# A helical minibinder against YjaB

The target is the putative N-acetyltransferase YjaB from Pseudomonadota: MIREYKTEDTDALIAIWDNAEPLAHPFLSDDVRNQVRRDTANIYLPNAETWVLENEGAPVGFIAMIGTEIGGLFLAPSEQGKGMGRKMVDHIVAIKGPLTVEVFKDNKIGLPFYERYGFVIIGEGVFDASGDETFKMAMPAS

The starting design is a minibinder of 64 residues: MERLAERLERRLRRIREIIGDPLAELYAYFYDEFLRAKEEKNPEAAEEVFLELLRALRRRNWFR

Modelled complex:
């Protein structure tokens, strides 16, 4: 079940982020990771449009939107590989139409996921805090 | 009844409390643009400026 974020979810979503983020972004330093963690809890979750994936009444994933851009998509590692990421993106597409995302080039989990979903690379960027390179990706217009 | 622009301005003020001095000029640029949109009574523009600030903060350093 996918529902809107509420403030009471913050600790559970940060726990999901803690377990999922290092698998996707092993190249980030602990200092950068800790800063992103604080900003996720204090800035992005409260201010983005965030949707929560529940399994058996507990949060197991979330997708945070900044307009039509995916700001973050995270699943508990135990829920990965079961189509839950596609389910969350499908939910947002039904509401907002075509989406964009910026993904680290070295994200060996996320980049294949977005390519398989149907996103195409439209540009490149850099994450200023670490210097790591990114792809800017978009869904084709329907 | 609280309007969209007033809710966004409260969120902007809270963000200012969280970010440090290295991001103060970035914040000030977007805050000025937000106030301009609010004075023009253009809530869609005000919201877009808010979203642009969130994107800018995500892409820049947010550590000290």
């Amino acid at each position: 079940m996918i529902r809107e974020y509420k403030t009471e979810d913050t600790d559970a979503l940060i726990a999901i982020w803690d377990n999922a983020e290092p698998l996707a972004h092993p190249f980030l330093s602990d200092d950068v990771r800790n800063q992103v963690r604080r900003d996720t809890a204090n800035i992005y979750l409260p201010n983005a449009e965030t949707w929560v994936l529940e399994n058996e009444g507990a949060p197991v994933g979330f997708i945070a939107m900044i307009g039509t851009e995916i700001g973050g998509l995270f699943l508990a590692p135990s829920e990965q590989g079961k189509g839950m990421g596609r389910k969350m993106v499908d939910h947002i597409v039904a509401i907002k139409g075509p989406l964009t995302v910026e993904v680290f080039k070295d994200n060996k989990i996320g980049l294949p996921f977005y390519e398989r979903y149907g996103f195409v690379i439209i540009g490149e960027g850099v994450f200023d805090a670490s210097g790591d390179e990114t792809f800017k990706m978009a869904m084709p217009a329907s | 009844m609280e309007r969209l622009a007033e809710r966004l301005e409260r969120r902007l003020r809270r963000i200012r409390e969280i970010i440090g001095d290295p991001l103060a000029e970035l914040y000030a640029y977007f805050y000025d643009e937000f106030l301009r949109a609010k004075e023009e009574k253009n809530p869609e523009a005000a919201e877009e400026v808010f979203l642009e600030l969130l994107r800018a903060l995500r892409r820049r350093n947010w550590f000290r």

On one side of the site, YjaB's helices present Gln35, Asp39, Ile43, Tyr44 and Asn47. On the other, its strands offer the nonpolar Ile66 and Phe127 and the acidic Glu69 and Glu102. The binder meets this surface mainly with helix 3 and the tail that follows, helped by Ile15 and Ile18 of helix 1. All structures and binding effects here come from computation, not experiment. Each trial mutates the running best, initially the starting design.

## Helix 3 and the tail

The first trial is L51F+L54W+R58P. Both binder leucines rest on target Ile66, and Leu54 also meets Asn47. Binder Arg58 pairs with target Glu69 and lies against Tyr44, to which its backbone hydrogen-bonds. Against the running best, the variant is predicted to bind more weakly, and it is dropped. No reliable pose emerges. Crowding by the aromatic rings or helix disruption by proline could be responsible.

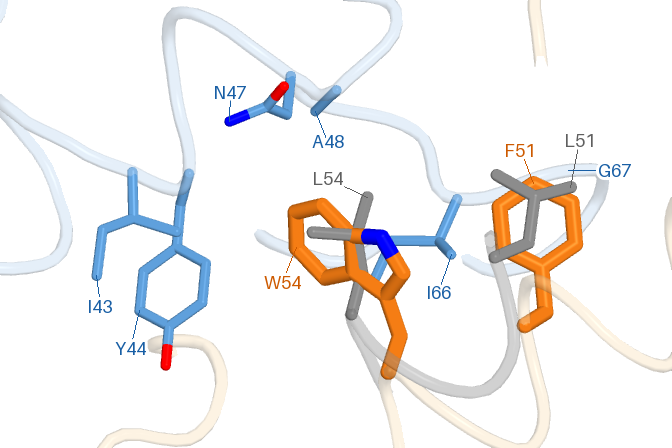
L54W and L51F near target Tyr44, Asn47 and Ile66, with old side chains gray, new ones orange and target residues blue. Each close-up shows one of several predicted models, with close polar atoms joined by dashes; the discussion ignores those that don't recur across predictions.

R64L changes the binder's last residue, an arginine that only grazes target Gln35. Predicted affinity is similar to that of the running best, so arginine stays. The leucine settles against target Gly71, Gly72 and Phe74, while binder Arg58 loses its backbone hydrogen bond to target Tyr44. The gain and loss may cancel.

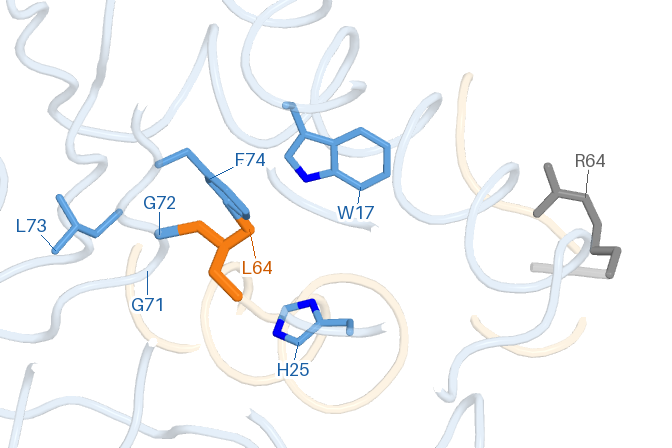
R64L near target Gly71, Gly72 and Phe74, with the old binder overlaid on the new pose.

R58A+W62G removes two large binder side chains: Arg58, on target Tyr44 and Glu69, and Trp62, spread across target Gln35, Val36, Asp39, Tyr44 and Phe127. In this variant the modelled interaction is strengthened, and it becomes the running best. Ala58 still touches target Tyr44, while Gly62 makes little contact. Target Glu69 now pairs with binder Arg59 and packs with binder Arg55, and binder Phe63 reaches target Thr40. Less bulk may let these neighbours seat better, though neither mutation is tested alone.

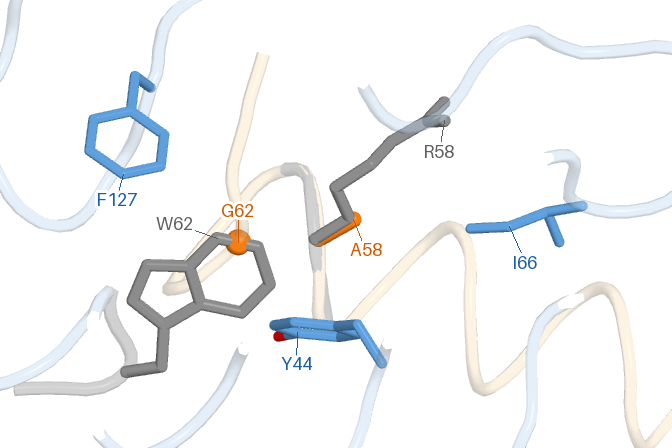
W62G and R58A near target Tyr44, Ile66 and Phe127, with the old binder overlaid on the new pose.

R60I replaces a binder arginine that lies against target Asp128, forms a salt bridge with it, and shares a backbone hydrogen bond with target Ala129. With this mutation, predicted affinity slips, and it is discarded. Ile60 merely brushes target Phe127, and binder Arg59 loses its bridge to target Glu69. The contacts do not establish whether these losses or the β-branched isoleucine, an indifferent helix former, cause the decline.

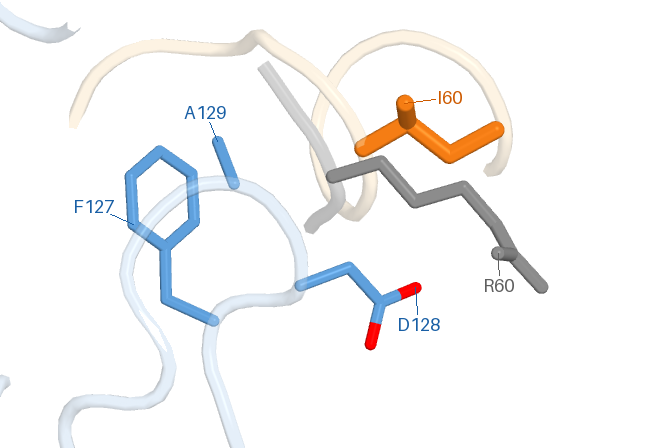
R60I beside target Phe127, Asp128 and Ala129.

Next is L57K+R59L. Binder Leu57 holds target Tyr44 through packing and a backbone hydrogen bond. Binder Arg59 bridges target Glu69 and Glu102 and bonds backbone to backbone with Asp128, though it sits near the target's like-charged Lys136. The model says the pair greatly weakens the interface, so neither is kept. No pose can be trusted, but adding charge at a nonpolar contact and removing it from an acidic patch could both be costly.

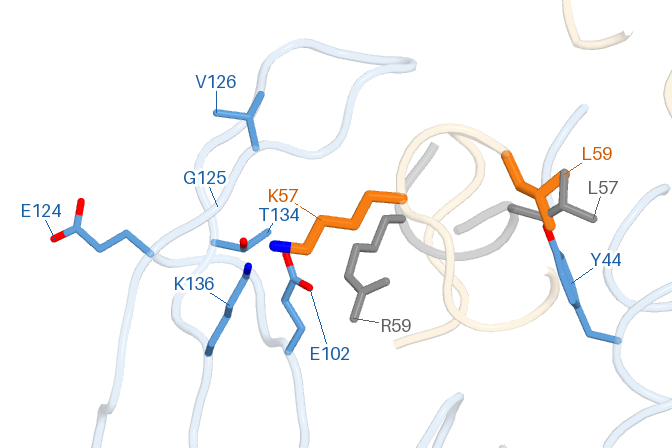
R59L and L57K near target Tyr44, Glu102 and Lys136, with the variant overlaid on the earlier pose.

## The loop after helix 1 and positions along helix 3

P22R alters a binder loop proline with no lasting target contact. The affinity prediction is an improvement over the running best, and the mutation is carried forward. Arg22 lies along target Gln35 and forms a salt bridge with Asp39, which also gains a hydrogen bond from binder Asn61. Engaging this carboxylate probably explains the gain, even though binder Leu57 loses its packing against target Tyr44.

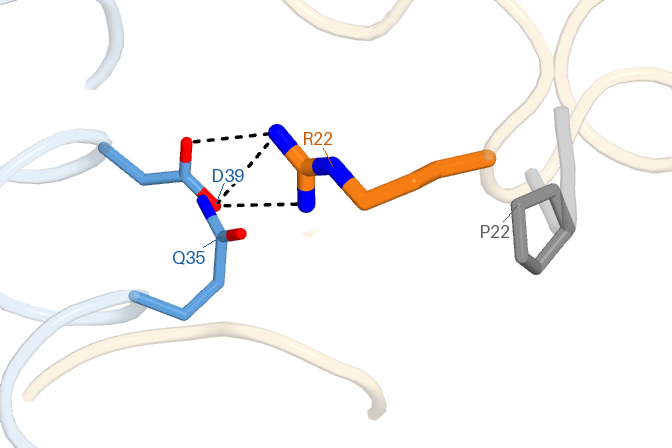
P22R beside target Gln35 and Asp39.

R22G+R60A removes the binder arginines paired with target Asp39 and Asp128, respectively. Compared with the running best, the variant is expected to bind far more weakly and is set aside. Gly22 holds no steady contact, Ala60 only skims target Asp128 and Ala129, and binder Ile15, Arg55 and Arg59 all lose packing. The loosening is widespread, and this trial cannot apportion it between the mutations.

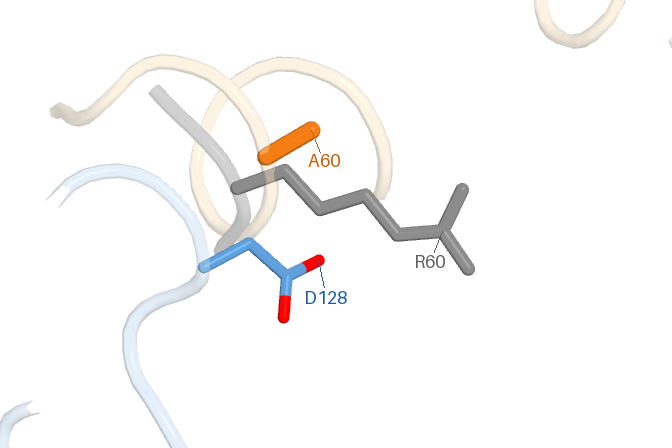
R60A beside target Asp128.

R22V+L54V puts valine in place of binder Arg22, on target Gln35 and Asp39, and binder Leu54, on target Asn47 and Ile66. Computed affinity is far lower than for the running best, which stands. The binder cannot be placed with confidence. Valine lacks both arginine's charge and leucine's reach, and either deficit might matter.

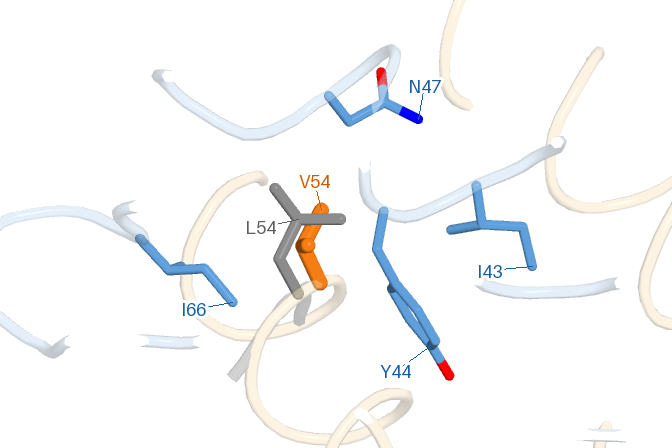
L54V among target Ile43, Tyr44, Asn47 and Ile66.

E47Y changes a glutamate on binder helix 3 that has no consistent partner on the target. The predicted interaction is preserved, and the mutation is not adopted. Tyrosine finds no partner either, suggesting that this position lies outside the interface.

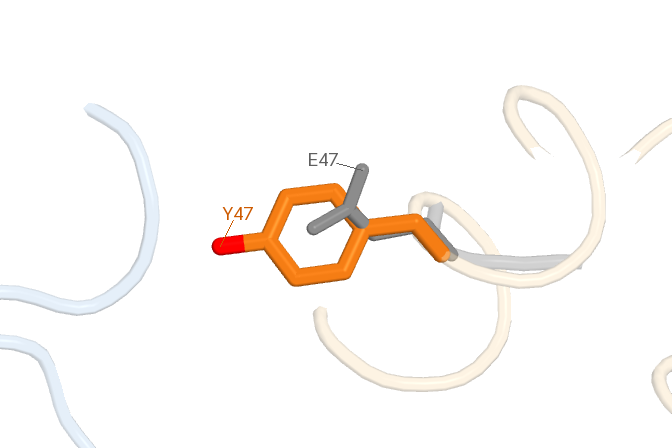
E47Y, with no target residue close enough to be drawn.

## Around target Tyr44 and the Gly71–Gly72 strand

L23Y+N61S+R64F changes binder Leu23, which has no steady contact; Asn61, hydrogen-bonded to target Asp39; and Arg64, now against target His25, Glu102 and Phe104. With these mutations, predicted affinity climbs, and all three enter the running best. Tyr23 remains unengaged, Ser61 hydrogen-bonds to target Asp39 and Tyr44, and Phe64 covers target Gly71 and Gly72. Binder Leu57 also regains its packing on Tyr44. A better fit around that tyrosine is plausible, but no mutation is isolated here.

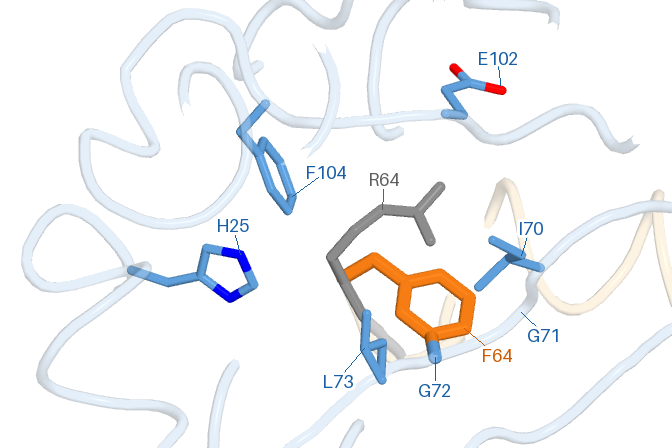
R64F near target His25, Gly71, Gly72, Glu102 and Phe104.

L57H replaces the binder leucine whose side chain and backbone both engage target Tyr44. The model has the interface weakening sharply, so leucine stays. Histidine makes only glancing contact with target Asp39, Ile43 and Tyr44, and the backbone hydrogen bond is gone. A polar ring seems a poor substitute for an aliphatic side chain here.

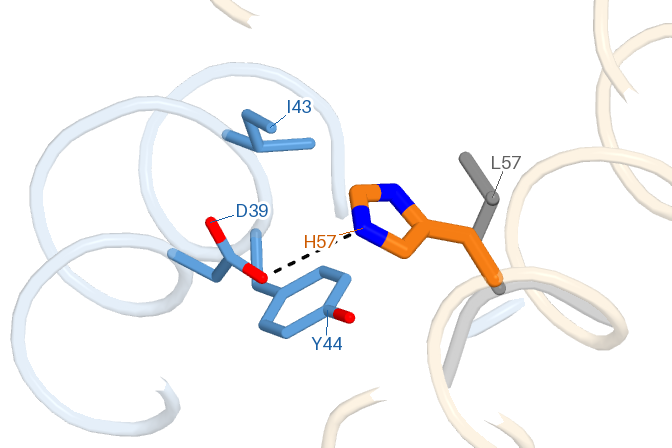
L57H near target Asp39, Ile43 and Tyr44.

F64R returns the binder's terminal phenylalanine, on target Gly71 and Gly72, to arginine. Predicted affinity shows no real departure from the running best, which keeps Phe64. The arginine leans on target Glu102 and Phe104, while binder Arg55 loses its salt bridge to target Glu69. This neutral reversal suggests that the earlier gain owes more to N61S or L23Y, of which only the serine touches the target.

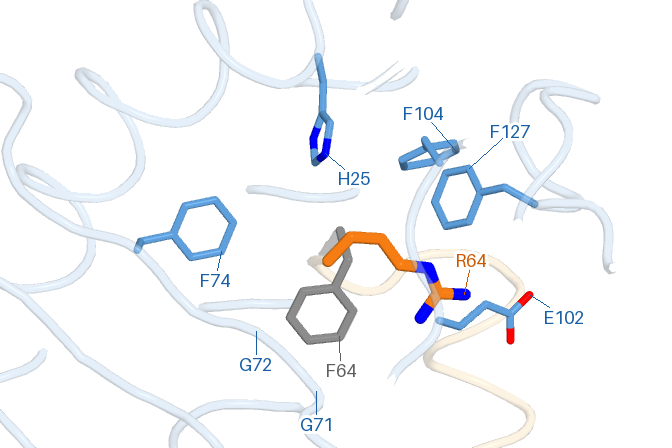
F64R near target Gly71, Gly72, Glu102 and Phe104.

I15T+F64S puts small polar residues in place of binder Ile15, against target Asn47, and binder Phe64, against the target's glycine pair. The variant is predicted to bind far more weakly than the running best and is dropped. Thr15 scarcely reaches target Ile43 and Asn47, and binder Leu57 loses its packing on Tyr44. New hydrogen bonds, from the Ser64 backbone to target Gly71 and from binder Arg11 to target Asn47, apparently cannot repay the lost nonpolar contact. Either mutation could contribute.

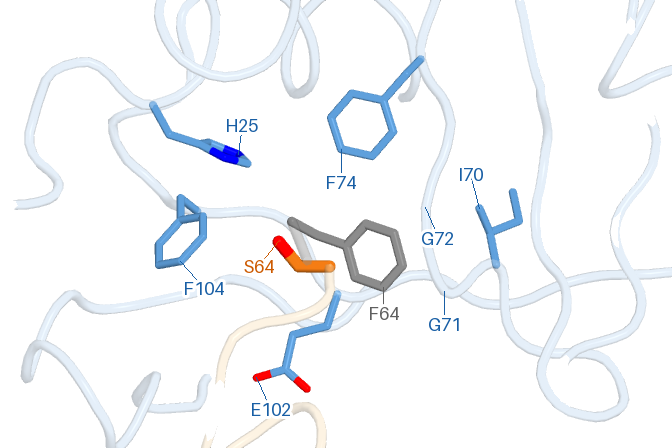
F64S near target Gly71, Gly72 and Phe74.

## The contact face of helix 3

L57S again changes the binder leucine lying on target Tyr44. Modelled affinity is far lower, and the running best is unchanged. Serine keeps the backbone hydrogen bond to Tyr44 and adds a side-chain bond, but gives up the packing. Taken with histidine, this suggests that position 57 needs nonpolar bulk, whether for the target or for the binder's own fold.

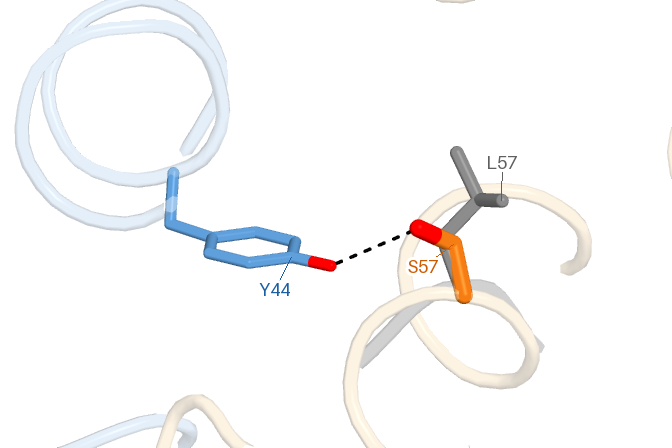
L57S beside target Tyr44.

L54H swaps the binder leucine that spans target Asn47 and Ile66. In this variant the computed interaction is greatly weakened, so leucine is retained. Histidine touches target Tyr44, Asn47, Ala48 and Ile66, and binder Leu51 reaches target Gly67, while binder Leu57 loses its packing on Tyr44. The broader contact probably carries the cost of burying polar ring nitrogens without hydrogen-bond partners.

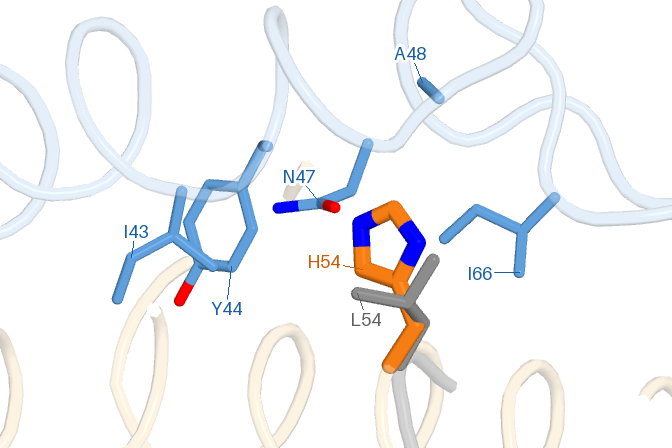
L54H among target Tyr44, Asn47, Ala48 and Ile66.

R60A, now on its own, trims the binder arginine that pairs with target Asp128 and bonds through its backbone to Ala129. The model says this greatly strengthens the interface, and the variant becomes the running best. Ala60 only brushes target Phe127. Binder Arg22, Arg59 and Phe63 gain packing on target Gln35, Glu102 and Val36, respectively. Meanwhile binder Leu57 loses packing, and binder Arg59 and Ser61 lose their hydrogen bonds to target Asp128 and Asp39.

These exchanges do not readily explain so large a gain. Small, helix-favouring alanine may allow a fit that isoleucine does not. The result also casts suspicion on R22G in the earlier R22G+R60A pair, although the surrounding sequence has since changed.

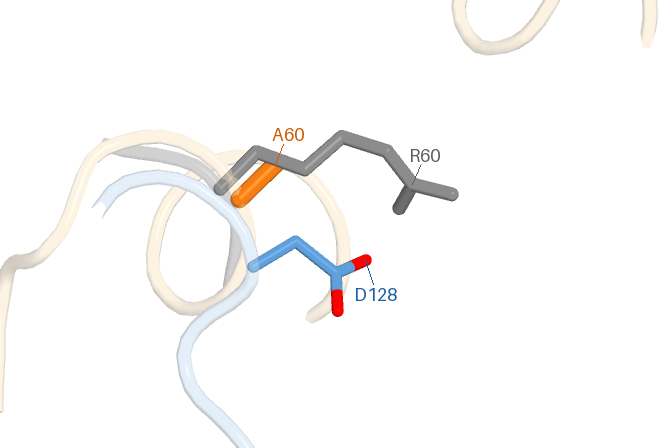
R60A next to target Asp128.

R22N+F50Q+L51W changes binder Arg22, on target Gln35 and Asp39; Phe50, on target Asn47; and Leu51, on target Ile66. The affinity prediction is a steep decline from the running best, and none is kept. With no dependable pose, the lost salt bridge, the lost phenyl ring and the bulk of tryptophan all remain possible causes.

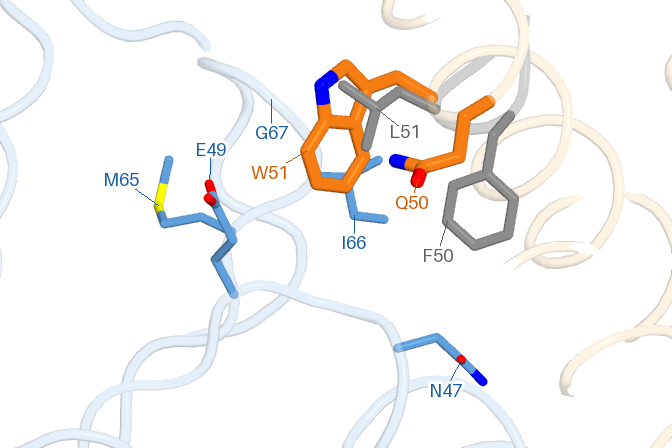
L51W and F50Q near target Asn47, Ile66 and Gly67.

L51S+L54F+R59K alters binder Leu51, on target Ile66, and Leu54, now nestled among target Tyr44, Asn47, Ala48 and Ile66. It also replaces binder Arg59, which pairs with target Glu102 and hydrogen-bonds to the Val126 backbone. Against the running best, predicted binding is far weaker, and the variant is rejected. No convincing pose is found. Reshaping the leucine patch may hurt, as may losing arginine's hydrogen-bonding geometry, even though lysine keeps the charge.

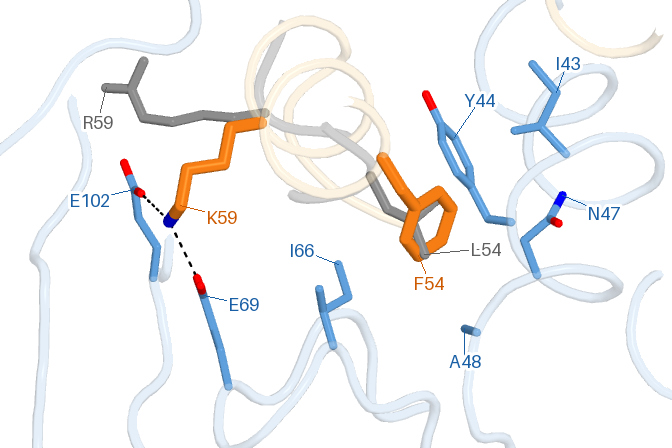
L54F and R59K near target Tyr44, Ile66, Glu69 and Glu102.

## The whole interface

The best design overall carries P22R+L23Y+R58A+R60A+N61S+W62G+R64F: MERLAERLERRLRRIREIIGDRYAELYAYFYDEFLRAKEEKNPEAAEEVFLELLRALARASGFF

It is predicted to bind far better than the starting design, and its interface is modelled with confidence.

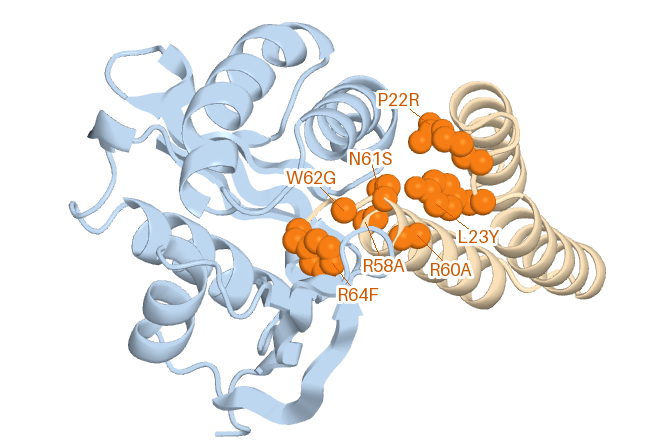
The whole final complex, with the target pale blue, the binder pale orange and side chains that differ from the start as orange spheres.

The predictions favour a nonpolar centre, with binder Ile15 and Ile18 on target Ile43, and binder Phe50, Leu51 and Leu54 across target Asn47 and Ile66. Single mutations support leucine at binder positions 54 and 57, although Leu57 finally meets target Tyr44 only through its backbone. The evidence for positions 15, 50 and 51 comes from combined mutations, and position 18 is untested.

Around that centre, they favour binder arginines facing target acids: Arg22 at Asp39, Arg55 at Glu69 and Arg59 at Glu102, with only the first tested alone. Near the end of helix 3 they favour small residues, namely Ala58 together with Gly62, and especially Ala60, with Ser61 hydrogen-bonding to target Tyr44. In the tail, binder Phe63 spans target Val36, Thr40, Tyr44, Ala64, Gly71 and Gly72. Binder Phe64 ends up on target Glu102, Phe104, Phe127 and Thr134, though that position seems to accept other large side chains.

The models disfavour polar replacements for the central leucines, isoleucine at position 60, and the combinations that remove Arg22 or Arg59 or put larger aromatics at 51 and 54. An extra hydrogen bond or salt bridge does not by itself raise predicted affinity here, so each is best judged by how the rest of the binder sits.